Q: How does a binder fit a surface where exposed methionines and tyrosines lie among charged side chains, many of them basic? The target is chloroplast translation initiation factor IF-1 from flowering plants, and the binder is a helical miniprotein of 92 residues.

Target: MKSGEVYLGMKEKRLIREGLITESLSNGMFRVQLNNKNIVMGYISGKIRKNLLRILPGDFVKIEMTHYDSNKGRIIYRL

Starting binder: MMSIEELKKLKKEGEEEMNEILEREGMTWEEFYEEYDKFAEGALKVLGPEEFQEFALHILKDAKEIDDPEDFADGMAALMILIEYLEEKAAQ

Co-folded model of the target and the binder:
């Protein structure tokens, strides 16, 4: 019943990181090497995916991540 | 790893929200499926079902946290692709 309501402590801090697309896994999922050299999995959201469908290995991106999942994130911007 | 039955229950719990999203976008379930087949299928084969499930659940959790219906739809799509894959494997 609490969905959509304010969740005390439910909103996680979001960290914007930068990285290099190293591999395309599908039409929306990618391996991303962060500037600290860690490899993470990124995805492009549905509406953004239609606008950014031409993300390729070699592109630099901004990826939005949380503290609780250090190896997955949401690609939000192509640099 | 969730069972196929558990994954189907999770999918069923999200269907009402998906119906609302599809109505808002003017899409049918069939049109959604067509857009869908390419979103994550390759990643499932590379990652395998356990890692792909973790990623699908991450997308669903993330979408609810930021209240982003397009990301929720992507997470539901990934869940549906996983269920279909597991059912096909069980039939082999």
């Amino acid at each position: 019943m609490k969905s959509g309501e304010v969740y005390l402590g439910m909103k996680e801090k979001r960290l914007i990181r930068e990285g290099l697309i190293t591999e395309s896994l599908s039409n929306g999922m990618f391996r991303v090497q962060l500037n600290n050299k860690n490899i993470v999995m990124g995805y492009i959201s549905g509406k953004i995916r239609k606008n950014l469908l031409r993300i390729l290995p070699g592109d630099f991106v901004k990826i939005e991540m949380t503290h609780y999942d250090s190896n997955k994130g949401r690609i939000i911007y192509r640099l | 790893m969730m069972s196929i039955e558990e994954l189907k229950k999770l999918k069923k719990e999200g269907e009402e929200e998906m119906n609302e999203i599809l109505e808002r976008e003017g899409m049918t379930w069939e049109e959604f499926y067509e857009e869908y087949d390419k979103f994550a299928e390759g990643a499932l084969k590379v990652l395998g079902p356990e890692e792909f499930q973790e990623f699908a659940l991450h997308i669903l959790k993330d979408a609810k946290e930021i209240d982003d219906p397009e990301d929720f739809a992507d997470g539901m799509a990934a869940l549906m692709i996983l269920i279909e894959y597991l059912e096909e494997k069980a039939a082999q």

A: It has to cover nonpolar groups while giving nearby charges a partner. Initially, binder F39 and F55 rest against target M29, while binder D62, D71 and D74 pair with target R14, R74 and R49, respectively. All structures and binding outcomes here are computed, not measured. Each candidate is compared with the reference, the best design so far.

Q: Does F55Y+D71T retain less affinity than the starting binder?

A: Yes, far less is predicted, and no reliable pose emerges. Binder F55 lies against target M29, M41, G42, Y43 and K72, and binder D71 bonds to target Y43 and R74. Burying a hydroxyl or removing the charge could be responsible.

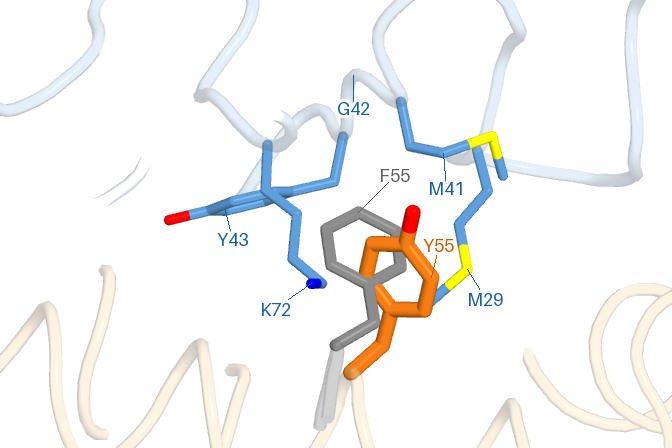
Binder F55Y, with the old side chain gray and the new one orange, beside target M29, M41 and Y43 in blue. In every panel, a dashed line is a polar contact in that particular model; the text counts only contacts that most of the models share.

Q: What's the binding outcome of K38L+V46R?

A: A predicted improvement, making this the reference. Binder V46 only grazes the target, whereas R46 forms a salt bridge with target E23 and lies against L25. Binder position 38 stays in marginal contact, so arginine is the likelier contributor, though neither mutation is isolated. Binder H58 and D71 lose hydrogen bonds to target D69 and Y43, respectively.

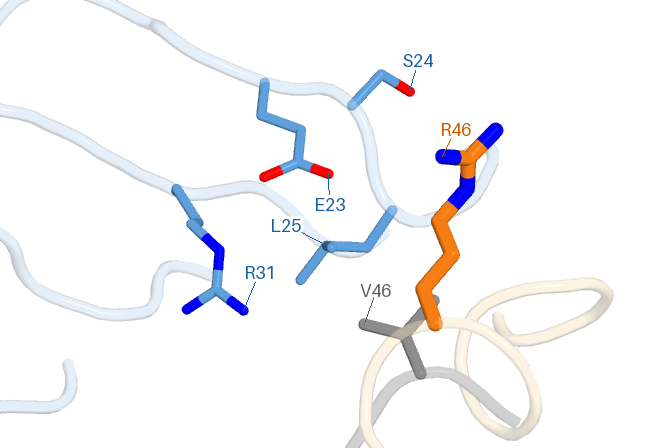
Binder V46R beside target E23, L25 and R31.

Q: How would F39L change engagement with the target?

A: It greatly weakens modelled engagement. Binder F39 touches target G28, M29 and Y43 and makes backbone hydrogen bonds with S26 and G28. The candidate has no trustworthy pose, but leucine may be too small to support that loop contact.

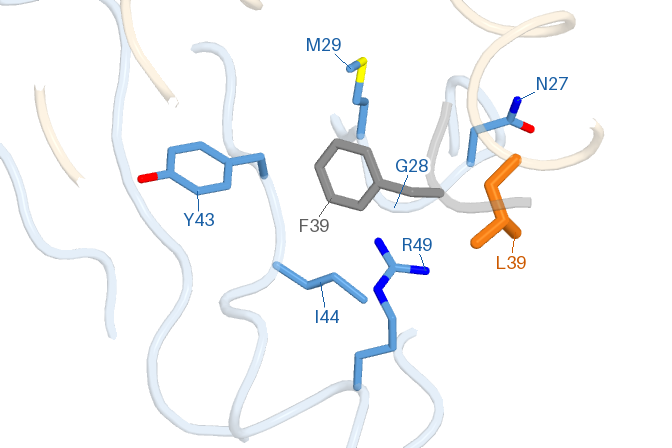
Binder F39L beside target G28, M29 and Y43.

Q: In the model, does F55Q+D71Q tighten or loosen the complex?

A: It loosens the modelled complex sharply, leaving the arrangement uncertain. Glutamines replace both the ring against target M29 and M41 and the charge paired with target R74. Either loss could matter.

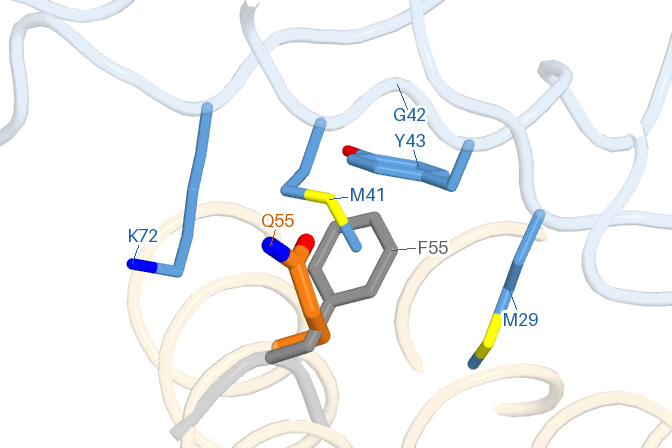
Binder F55Q, overlaid on the reference pose, with target M29, M41 and Y43.

Q: Does D62E+I66E render the binder less effective?

A: Yes, much less, the prediction says, with no dependable pose. Binder D62 bonds to target R14 and Y43, and binder I66 leans on target R14 and R74. Acids might seem to suit those arginines, but reach and nonpolar packing may matter more.

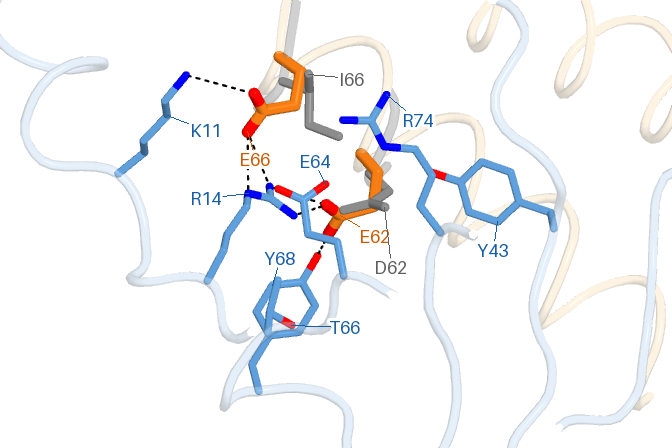
Binder D62E+I66E beside target R14, Y43 and R74.

Q: Does I66E+D74I reduce binding?

A: Yes, predicted binding falls steeply. The candidate replaces the isoleucine against target R14 and R74 and the acid paired with target R49. Its own contacts are unresolved, and the effects cannot be separated.

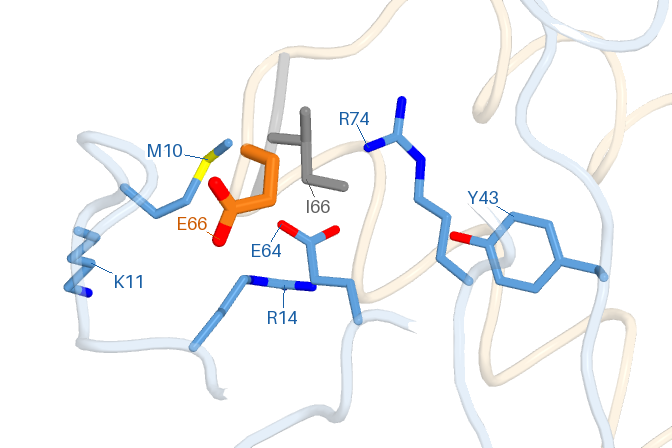
Binder I66E, overlaid on the reference pose, with target R14 and R74.

Q: Does F39L+H58N retain less affinity than the reference?

A: Yes, far less is expected, with no settled pose. Binder H58 normally touches target Y68, D69 and K72. F39L already does badly alone, so this shows only that asparagine fails to rescue it.

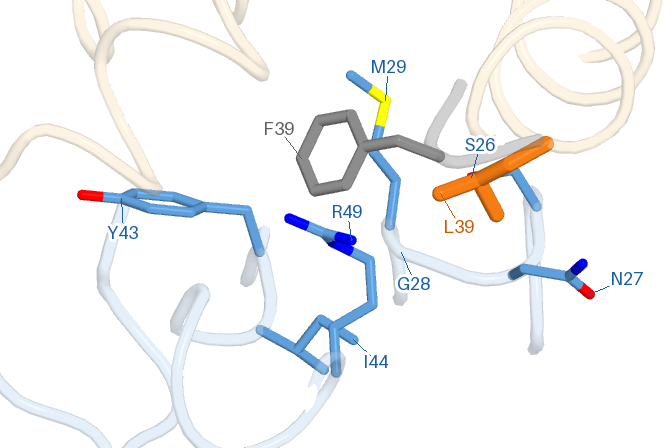
Binder F39L, overlaid on the reference pose, with target S26, G28 and M29.

Q: What's the outcome of E70R+A78V?

A: A large predicted reduction, without a credible pose. Binder E70 sits against target K50, where arginine could be repelled. Binder A78 just brushes target M29, and valine might crowd its surroundings.

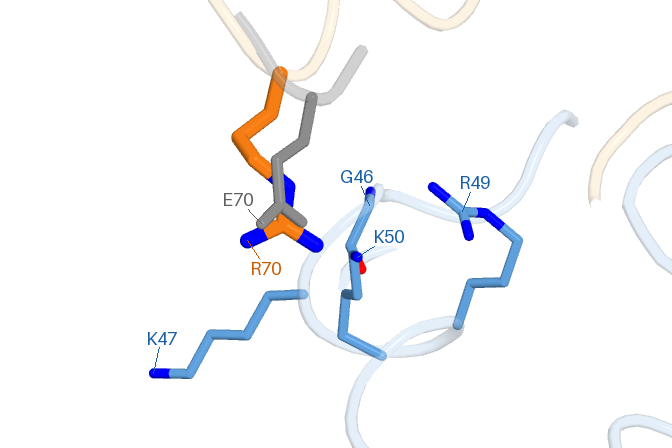
Binder E70R, overlaid on the reference pose, with target K47, R49 and K50.

Q: How would A40Q+R46F change engagement?

A: Computed engagement is much weaker, and placement is uncertain. Glutamine adds polar bulk where binder A40 meets target M29, and phenylalanine cannot keep the salt bridge to target E23. Both may contribute.

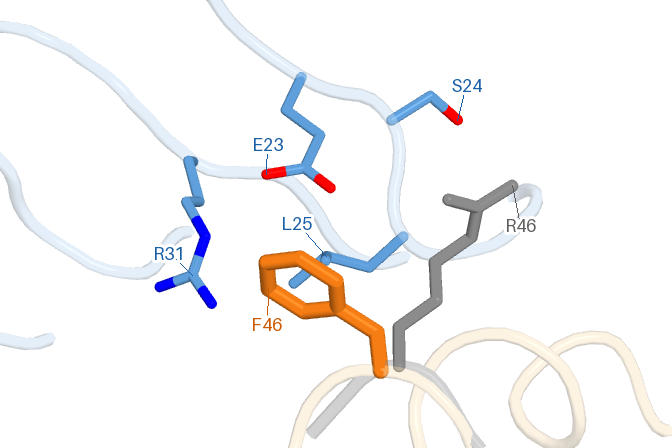
Binder R46F, overlaid on the reference pose, with target E23 and L25.

Q: Does D74N tighten or loosen the modelled complex?

A: It loosens it greatly, and the model finds no convincing pose. Asparagine keeps roughly the shape of binder D74 but loses the charge paired with target R49. A neutral amide apparently offers little in return.

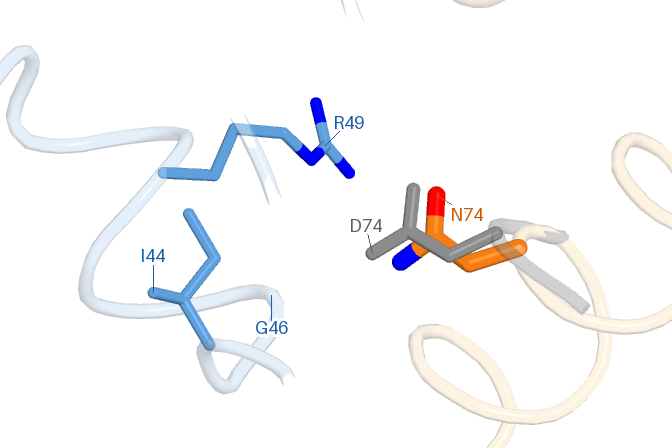
Binder D74N, overlaid on the reference pose, with target G46 and R49.

Q: Does H58V make the binder less effective?

A: Yes, far less by prediction, with its contacts unresolved. Valine probably cannot reach across target Y68, D69 and K72 as histidine does, and its branching suits a helix poorly.

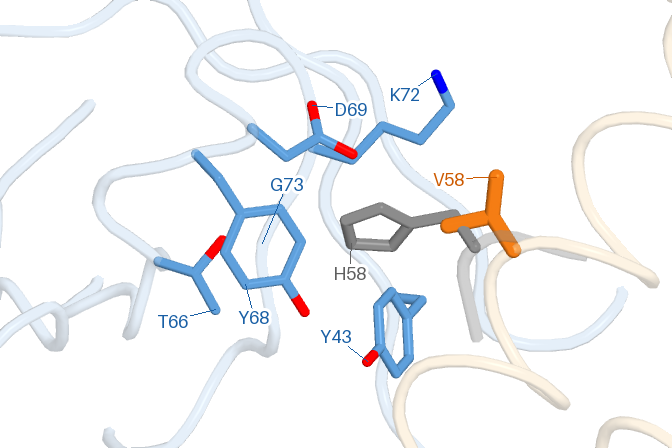
Binder H58V beside target Y68, D69 and K72.

Q: Does R46F+D62E reduce binding?

A: Yes, computed binding drops heavily, with no clear pose. The pairing with target E23 is removed, and the acid serving target R14 and Y43 is lengthened. Neither mutation is seen alone, so the cause stays open.

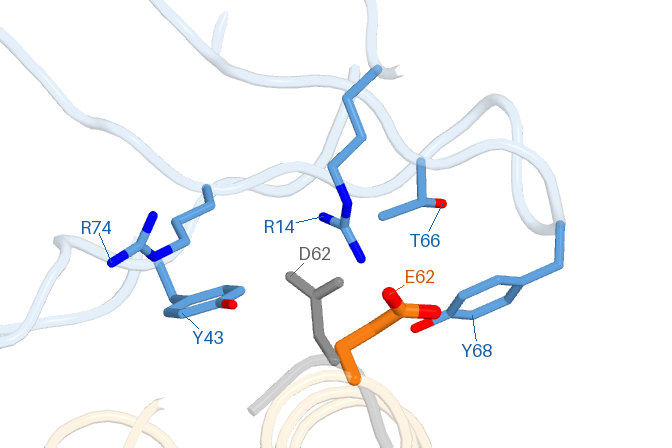
Binder D62E, overlaid on the reference pose, with target R14 and Y43.

Q: Does L38E+D74L retain less affinity?

A: No, it is predicted to hold more, and becomes the reference. Binder E38 hydrogen-bonds to target N27, which leucine only skims. Binder L74 gives up the salt bridge to target R49 and rests on G46, while binder E35 gains a backbone hydrogen bond with that arginine. Binder H58 and E65 also gain hydrogen bonds. These gains may offset the lost charge, though neither mutation can take sole credit.

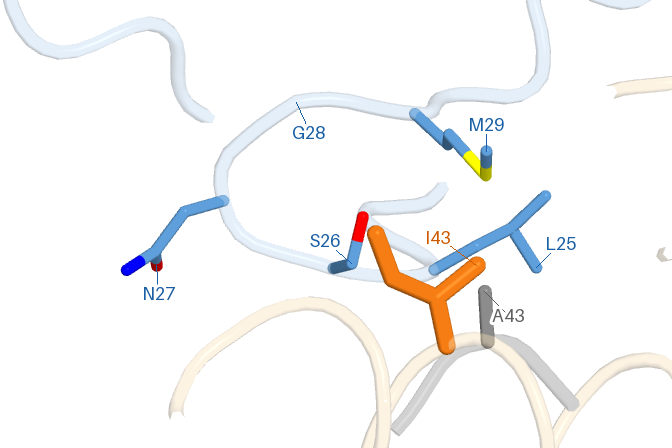
Binder A43I, overlaid on the reference pose, with target L25 and M29.

Q: That comparison follows another candidate, A43I, made on the K38L+V46R reference before L38E+D74L is added. What's its binding outcome?

A: A large predicted reduction, with no reliable pose, so alanine stays. Binder A43 nestles against target L25 and M29, close enough for a backbone hydrogen bond with L25. Isoleucine probably prevents that approach. The design carried forward has R46 together with L38E+D74L.

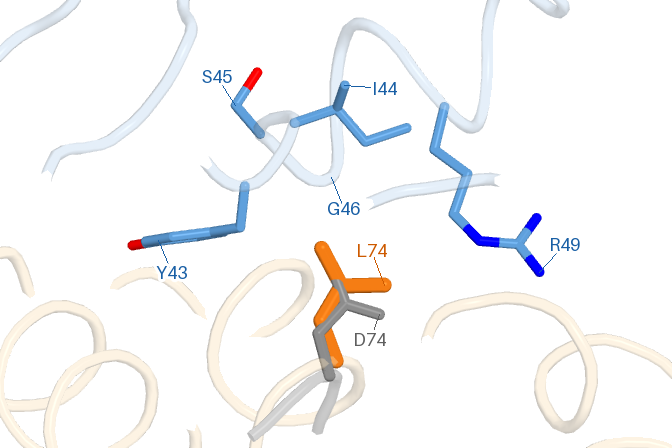
Binder D74L beside target Y43, G46 and R49.

Q: How would F55Y+D71L change engagement?

A: It weakens predicted engagement severely, leaving no firm pose. Leucine cannot reproduce the bonds from binder D71 to target R74 and the G46 backbone, and tyrosine adds a hydroxyl near the target methionines. These binder positions always change together, so either could be decisive.

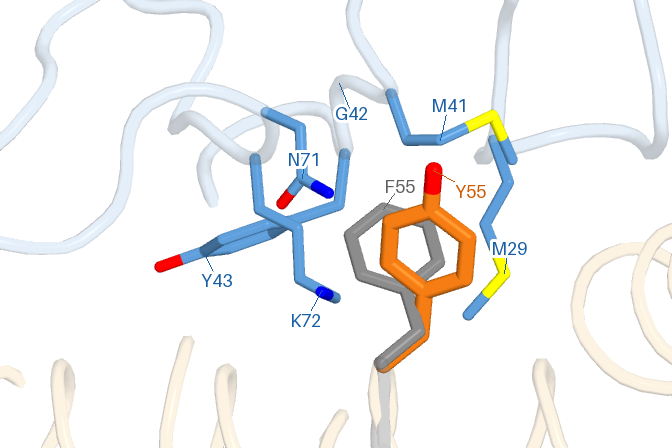
Binder F55Y, overlaid on the reference pose, with target M29, M41 and Y43.

Q: Does D68E tighten or loosen the modelled complex?

A: It tightens it greatly in the model and becomes the reference. Binder D68 has a salt bridge with target R74, yet E68 hardly meets it, so local contacts do not explain the gain. Elsewhere, binder E35 gains a salt bridge and Y36 a hydrogen bond to target R49, suggesting a shift in seating.

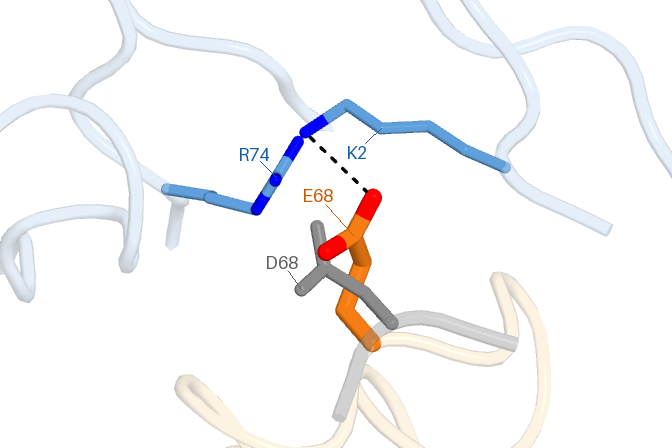
Binder D68E beside target K2 and R74.

Q: Which design is best overall?

A: The one carrying K38E+V46R+D68E+D74L relative to the start. Its predicted binding is far better, and its interface is modelled with confidence.

Final binder: MMSIEELKKLKKEGEEEMNEILEREGMTWEEFYEEYDEFAEGALKRLGPEEFQEFALHILKDAKEIDEPEDFALGMAALMILIEYLEEKAAQ

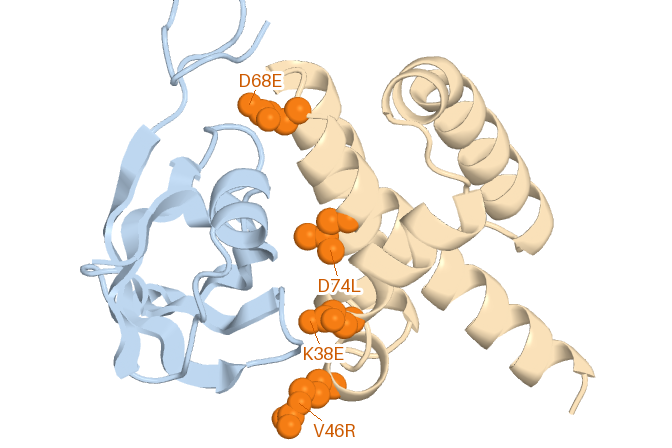
The final complex, with the target pale blue, the binder pale orange and side chains that differ from the start as orange spheres.

Q: What does this target want from a binder?

A: The predictions favor a nonpolar center: binder F55 over target M29, M41 and Y43, binder F39 against the loop around target G28, and small alanines at binder positions 40 and 43. Binder H58, I66 and L74 extend the packing.

Around it, they favor matched polar partners. Binder D62 and E65 meet target R14, binder D71 meets target R74, and binder E70 meets target K50. Binder E35 and Y36 hold target R49, binder E38 bonds to target N27, and binder R46 pairs with target E23.

They disfavor F39L, A43I, H58V and D74N individually, and changing binder F55 and D71 together. Adding acid is no general remedy on this basic surface, since its value appears to depend on position and reach.